Client: The target is a UTRA domain-containing protein from Aureibacillus halotolerans.

Target sequence: MAGSHQLCNASVADAIELQEKDSVVVLHRLRTGNREPVVFSVNYFPLELIKDPHLFDAFTGSLLGFIERHLQTSIVFADTEITVPNAQDPFLSRLFASPSLPIMLLQQVHDNAFNTPLFYSLDYVRNDIFTFHLRRSRG

Starting minibinder: MIYLRVTFEASSEETARELADAAADLLEALFPGASFEVEAESDDGTYRFDIDATADDGRTPPPALRPNASRRRR

Consultant: All structures and binding changes here are computational predictions, not experimental observations.

Client: Do F8W and A23Y make the binder less effective at binding the target?

Consultant: Yes, far less effective, by prediction. The binder's Phe8 and Ala23 both rest against target Phe130, with Phe8 also touching Ile129. The mutant cannot be placed reliably. Two enlarged side chains may crowd this patch, though either alone could be responsible.

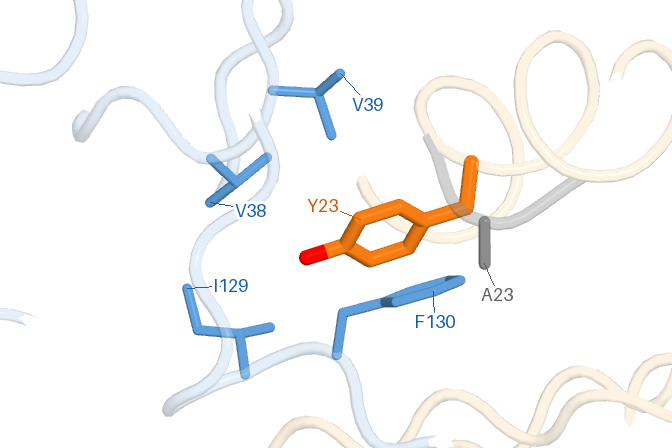
A23Y near target Val38, Val39, Ile129 and Phe130, with the old side chain gray, the new one orange and target residues blue. Here and below, any dashes link polar atoms that lie close in one sampled model; the description keeps to bonds found in a majority of the models.

Client: R5Q with E18K: good idea or bad idea for binding?

Consultant: Bad idea; predicted binding drops. Gln5 keeps the backbone hydrogen bond to target His133. Glu18 lies against the target's Thr32 and Gly33 and hydrogen-bonds to its Asn34 backbone, whereas Lys18 only grazes Thr32. Binder Leu4 also loses target Phe132.

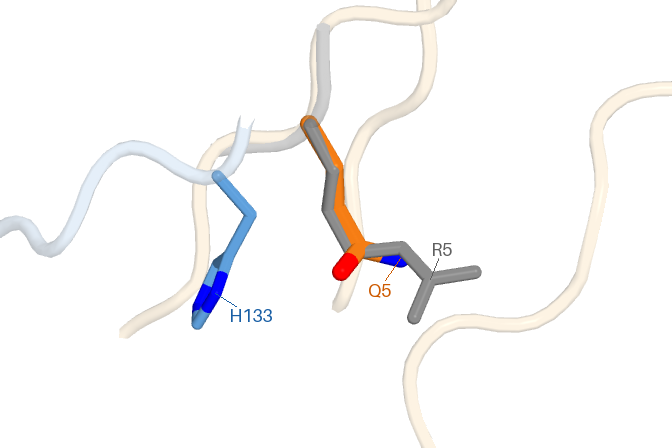
R5Q beside target His133.

Client: Weaker or stronger: the binder with L4I and E18S?

Consultant: Weaker, as modelled. Leu4 touches target Phe132 and Leu134, while isoleucine, branching nearer the backbone, keeps only Leu134. Serine loses the bond to target Asn34, probably for lack of reach.

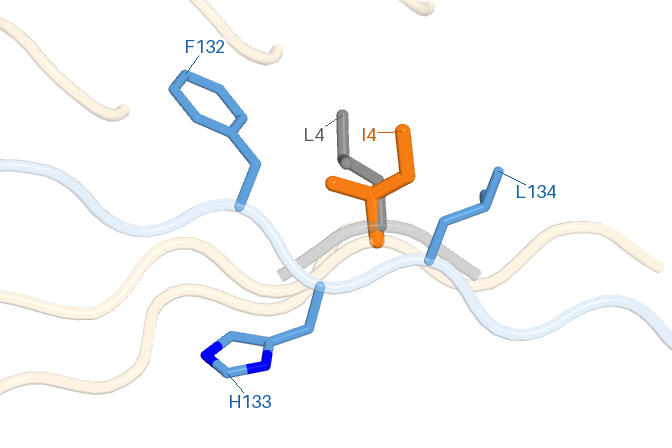
L4I with target Phe132, His133 and Leu134.

Client: Would the Y3W, E18L mutant be a stronger or a weaker candidate?

Consultant: Neither; it seems equivalent in the predictions. Trp3 retains tyrosine's contacts with target Arg135 and adds His133 and Leu134, while Leu18 gives up the bond to target Asn34. A gain and a loss may cancel. Neither mutation is kept.

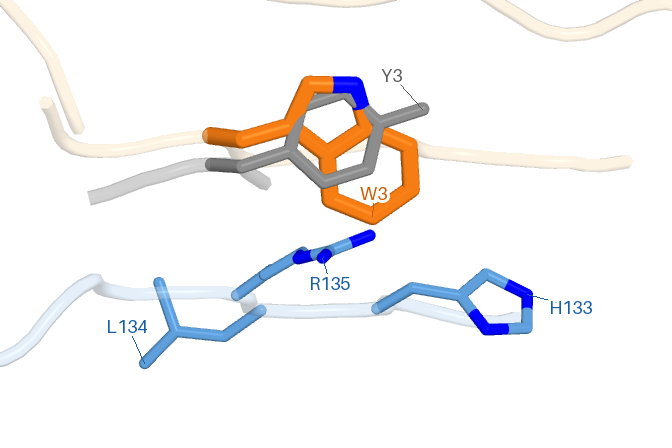
Y3W alongside target His133, Leu134 and Arg135.

Client: Can you tell me whether E18A with L30R improves affinity?

Consultant: No, predicted affinity drops sharply, and no dependable complex emerges. Leu30 sits among target Thr80, Leu106 and Phe132, a largely nonpolar site that probably resists a charge. Alanine also cannot supply Glu18's side-chain hydrogen bond.

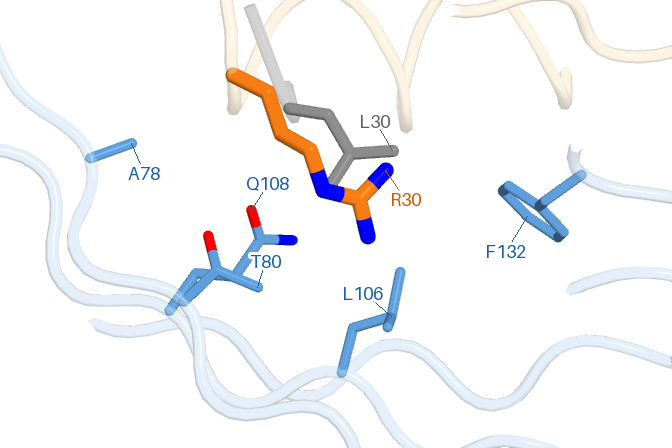
L30R among target Thr80, Leu106, Gln108 and Phe132.

Client: Do V6Q and L26R render the binder less effective?

Consultant: Yes, much less effective in the model, which finds no convincing placement. Val6 contacts target Phe130 and Phe132; Leu26 contacts target Val39, Asp123 and Val125. Burying polar groups there is probably costly, even with an aspartate nearby.

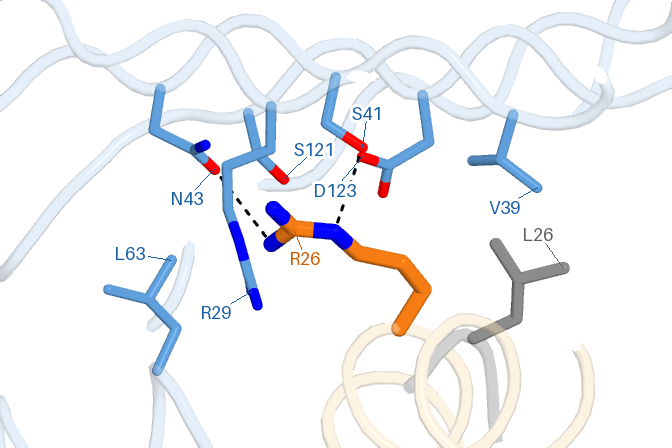
L26R with target residues including Arg29, Val39 and Asp123.

Client: M1H plus A22Q: good idea or bad?

Consultant: Bad; computed binding falls. His1 preserves the backbone bond to target Ser137, and Gln22 still meets target Arg31. Elsewhere, binder Thr7 gains target His133, but Leu4 loses target Phe132 and Asp25 loses its salt bridge to target Arg29. The longer glutamine may disturb its neighbours.

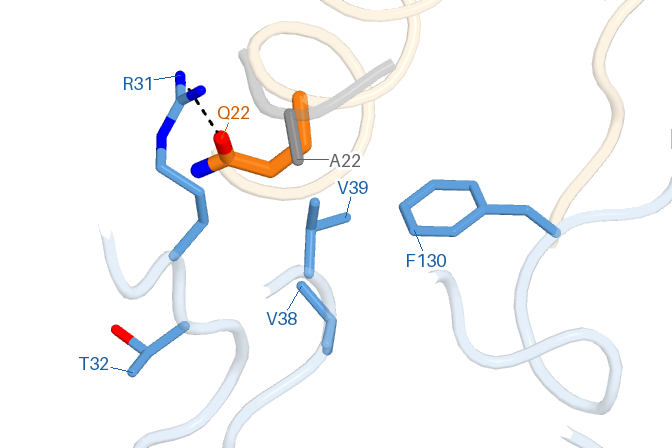
A22Q near target Arg31, Val38 and Phe130.

Client: Weaker or stronger with F8L and E18D?

Consultant: Far weaker, by prediction, with no trustworthy bound arrangement. Both changes look conservative, but leucine removes the ring against target Ile129 and Phe130, and aspartate may be too short to reach target Asn34.

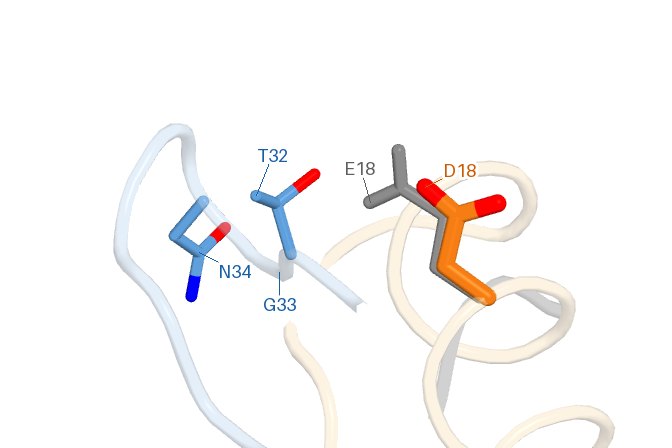
E18D beside target Thr32, Gly33 and Asn34.

Client: Would V6W with E28M make a stronger or a weaker candidate?

Consultant: Much weaker, it seems, as the model cannot settle on a complex. Tryptophan may not fit where Val6 meets target Phe130 and Phe132, and methionine is a poor substitute for Glu28 in hydrogen-bonding to target Ser62.

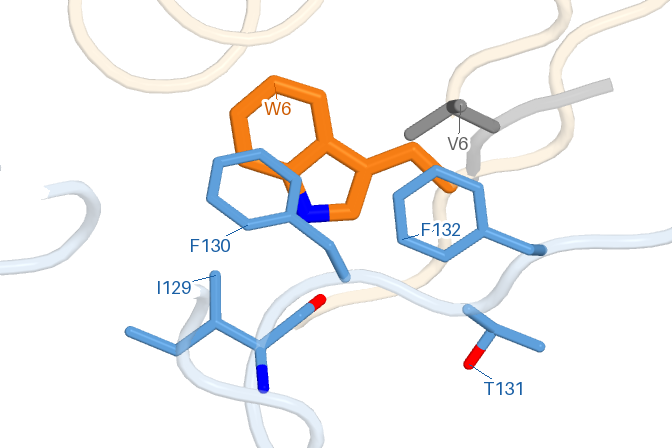
V6W laid onto the earlier design's pose, near target Phe130 and Phe132.

Client: Tell me whether L19Y with A29S improves affinity.

Consultant: Yes, predicted affinity improves. Tyr19 keeps leucine's contacts with target Val38, Ile129 and Phe130 and extends to Gly33. Ser29 retains the backbone bond to target His110 and adds a hydrogen bond to target Gln108. Either addition could help, and both mutations enter the working design.

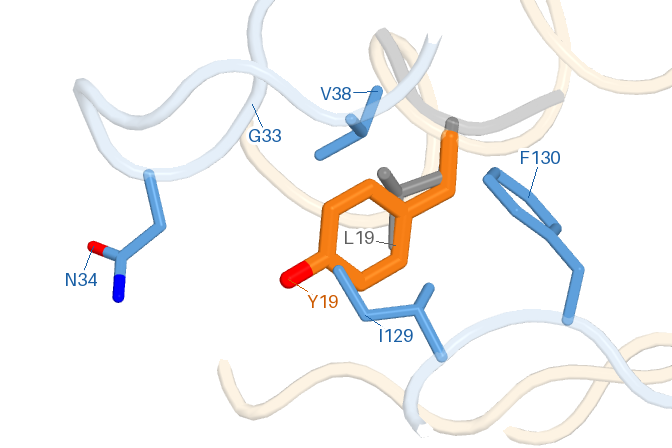
L19Y among target Gly33, Val38, Ile129 and Phe130.

Client: Do E9D and A23N make that working design less effective?

Consultant: Yes, far less effective, as computed. Position 9 goes from no stable contact to brushing target Ile129. Asn23 still meets target Phe130, but binder Leu26 trades target Val39 and Val125 for Leu106, and Ser29 loses its bond to target His110. Despite some new contacts elsewhere, a larger, polar residue at 23 may unsettle the helix.

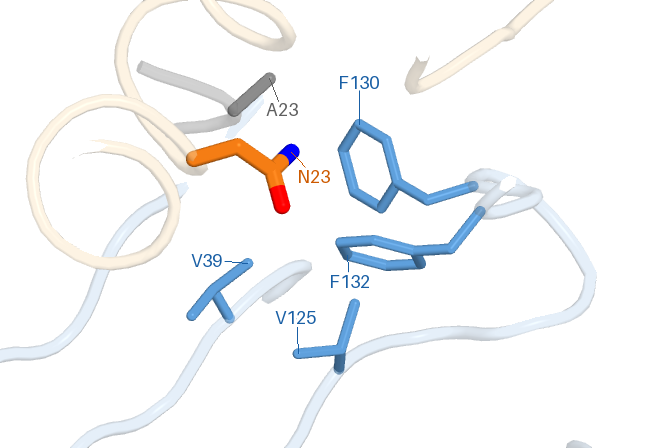
A23N with target Val39, Val125, Phe130 and Phe132.

Client: E9V and E18Y: good idea or bad for binding?

Consultant: Bad; predicted binding falls steeply. Val9 merely skims target Ile129. Tyr18 stays against target Gly33 but loses the bond to Asn34. That loss alone hardly explains so large a drop.

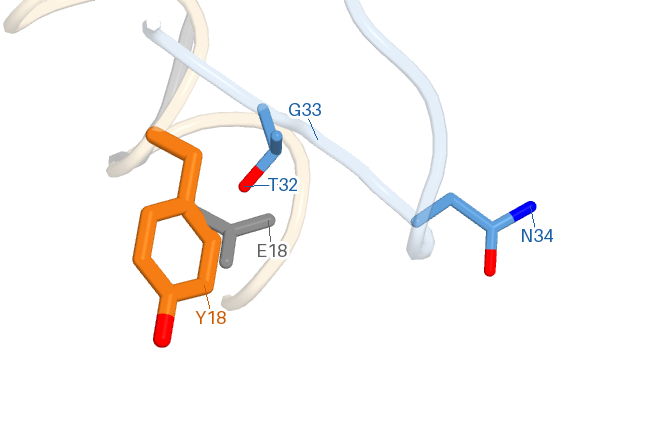
E18Y next to target Thr32, Gly33 and Asn34.

Client: Weaker or stronger: D25K with P32S?

Consultant: Weaker in the model, and the binder shifts position. Asp25 forms salt bridges with target Arg29 and Arg31; lysine, itself positive, just leans on Arg31. Pro32 nestles against target Leu64, Ile75 and Ala78, whereas serine scarcely reaches Leu64.

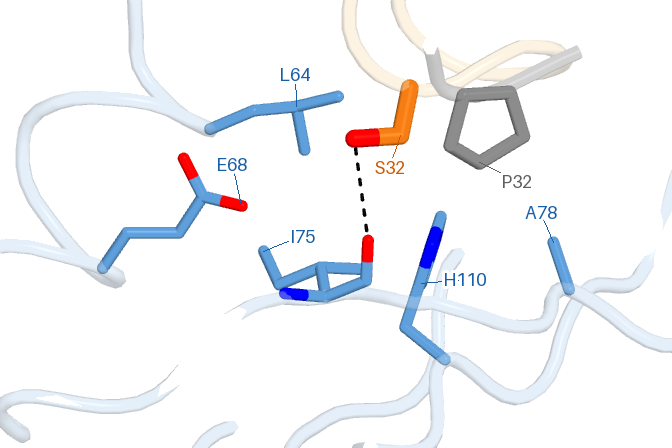
P32S near target Leu64, Ile75 and Ala78.

Client: Would the E18S, E28V mutant be a stronger or a weaker candidate?

Consultant: Weaker, the predictions suggest. Ser18 loses the hydrogen bond to target Asn34. Val28 still touches target Leu64 but cannot bond to Ser62, so both glutamates' polar links disappear.

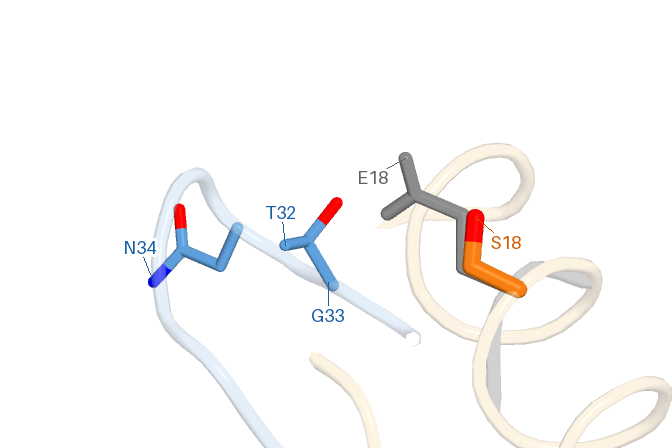
E18S beside target Thr32, Gly33 and Asn34.

Client: Can you say whether I2Y with L4I improves affinity?

Consultant: No, expected affinity drops. Position 2 touches target Arg136 either way. Position 4, only lightly engaged in this working design, loses target Phe132, and binder Ser29 loses its bond to target His110. These small changes leave the cause uncertain.

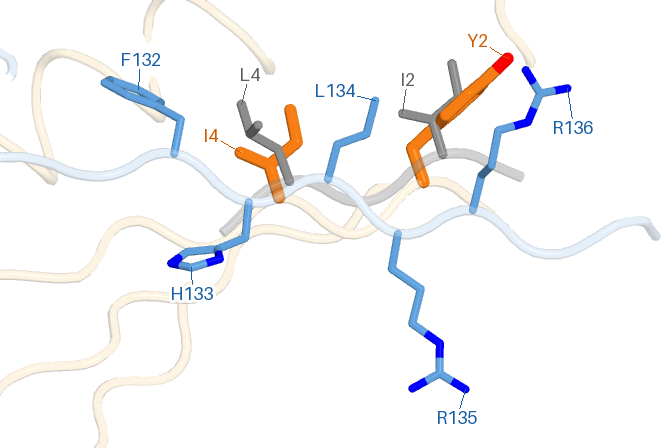
I2Y and L4I along target Phe132 through Arg136.

Client: Do V6L and A24L render the binder less effective?

Consultant: No, more effective, by prediction, and both join the working design. Leu6 meets target Phe130 and Phe132 as valine does, perhaps filling the space better. Position 24 has no lasting target contact before or after, though an indirect contribution is possible. Binder Leu26 gains target Phe132 and Arg66 gains target Asp111, while other contacts lapse, including Leu30's with Phe132.

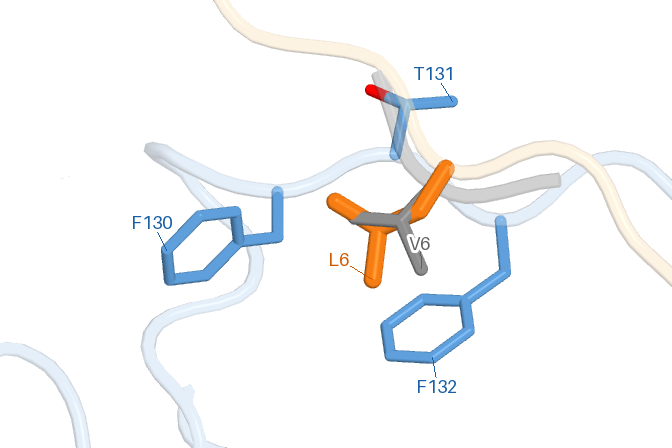
V6L against target Phe130, Thr131 and Phe132.

Client: L30M with P62R: good idea or bad?

Consultant: Good idea; computed affinity rises, so both are kept. Leu30 touches target Thr80 and Leu106, whereas Met30 touches Leu106 and Phe132, perhaps because its flexible nonpolar chain reaches the ring more easily. Binder Arg62 loses proline's contact with target Phe77 and finds no stable replacement. The mutations' separate contributions are unknown.

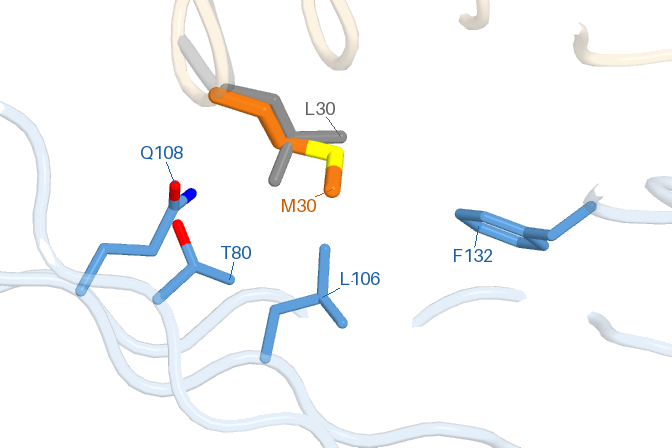
L30M among target Thr80, Leu106, Gln108 and Phe132.

Client: Weaker or stronger with A22L and E28S?

Consultant: Weaker, as modelled. Leu22 keeps target Arg31 and adds Val38 and Phe130, but binder Asp25 loses its bridge to target Arg29, as in the A22Q mutant. Ser28 also lacks glutamate's bond to target Ser62. The extra packing apparently fails to offset the losses.

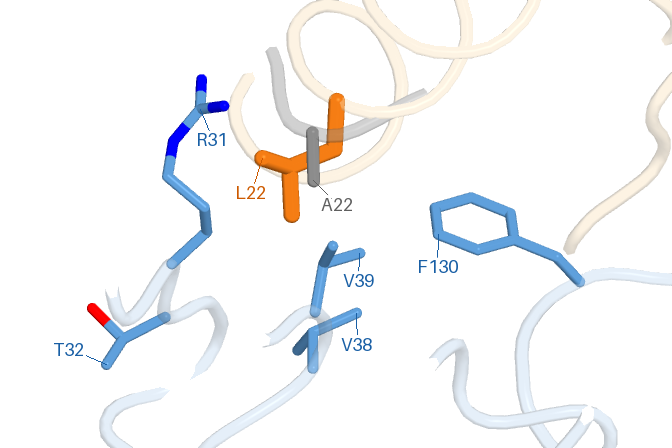
A22L near target Arg31, Val38 and Phe130.

Client: Which design comes out best overall?

Consultant: The one carrying V6L, L19Y, A24L, A29S, L30M and P62R. It is predicted to bind far better than the start, with a confidently modelled interface.

Final sequence: MIYLRLTFEASSEETAREYADAALDLLESMFPGASFEVEAESDDGTYRFDIDATADDGRTPRPALRPNASRRRR

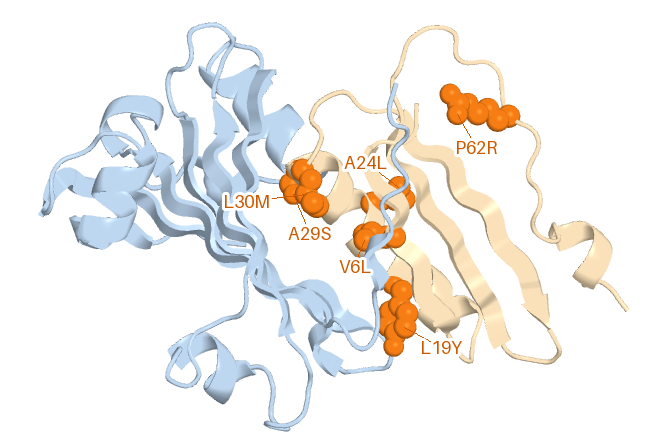
The final complex, with the target pale blue, the binder pale orange and side chains that differ from the start as orange spheres.

Client: What does this target want from a binder?

Consultant: The predictions favor a strand whose backbone pairs with target His133 and Thr131 through binder positions 5 and 7, beside a hydrophobic core. The binder's Phe8, Tyr19 and small Ala23 cover target Phe130, while its Leu4, Leu6, Leu26 and Met30 surround target Phe132. Binder Pro32 covers the patch around target Leu64.

Around that core, they favor polar partners: Glu18 for the target's Asn34 backbone, Asp25 for its Arg29 and Arg31, Glu28 for its Ser62, and Ser29 for its Gln108. Replacing Glu18 breaks even only as leucine alongside Y3W.

Because the mutations come in pairs, individual lessons are inferences. Still, the predictions argue against arginine at binder positions 26 or 30, lysine at 25, glutamine or tryptophan at 6, isoleucine at 4, resizing Phe8, and enlarging the alanines at 22 and 23.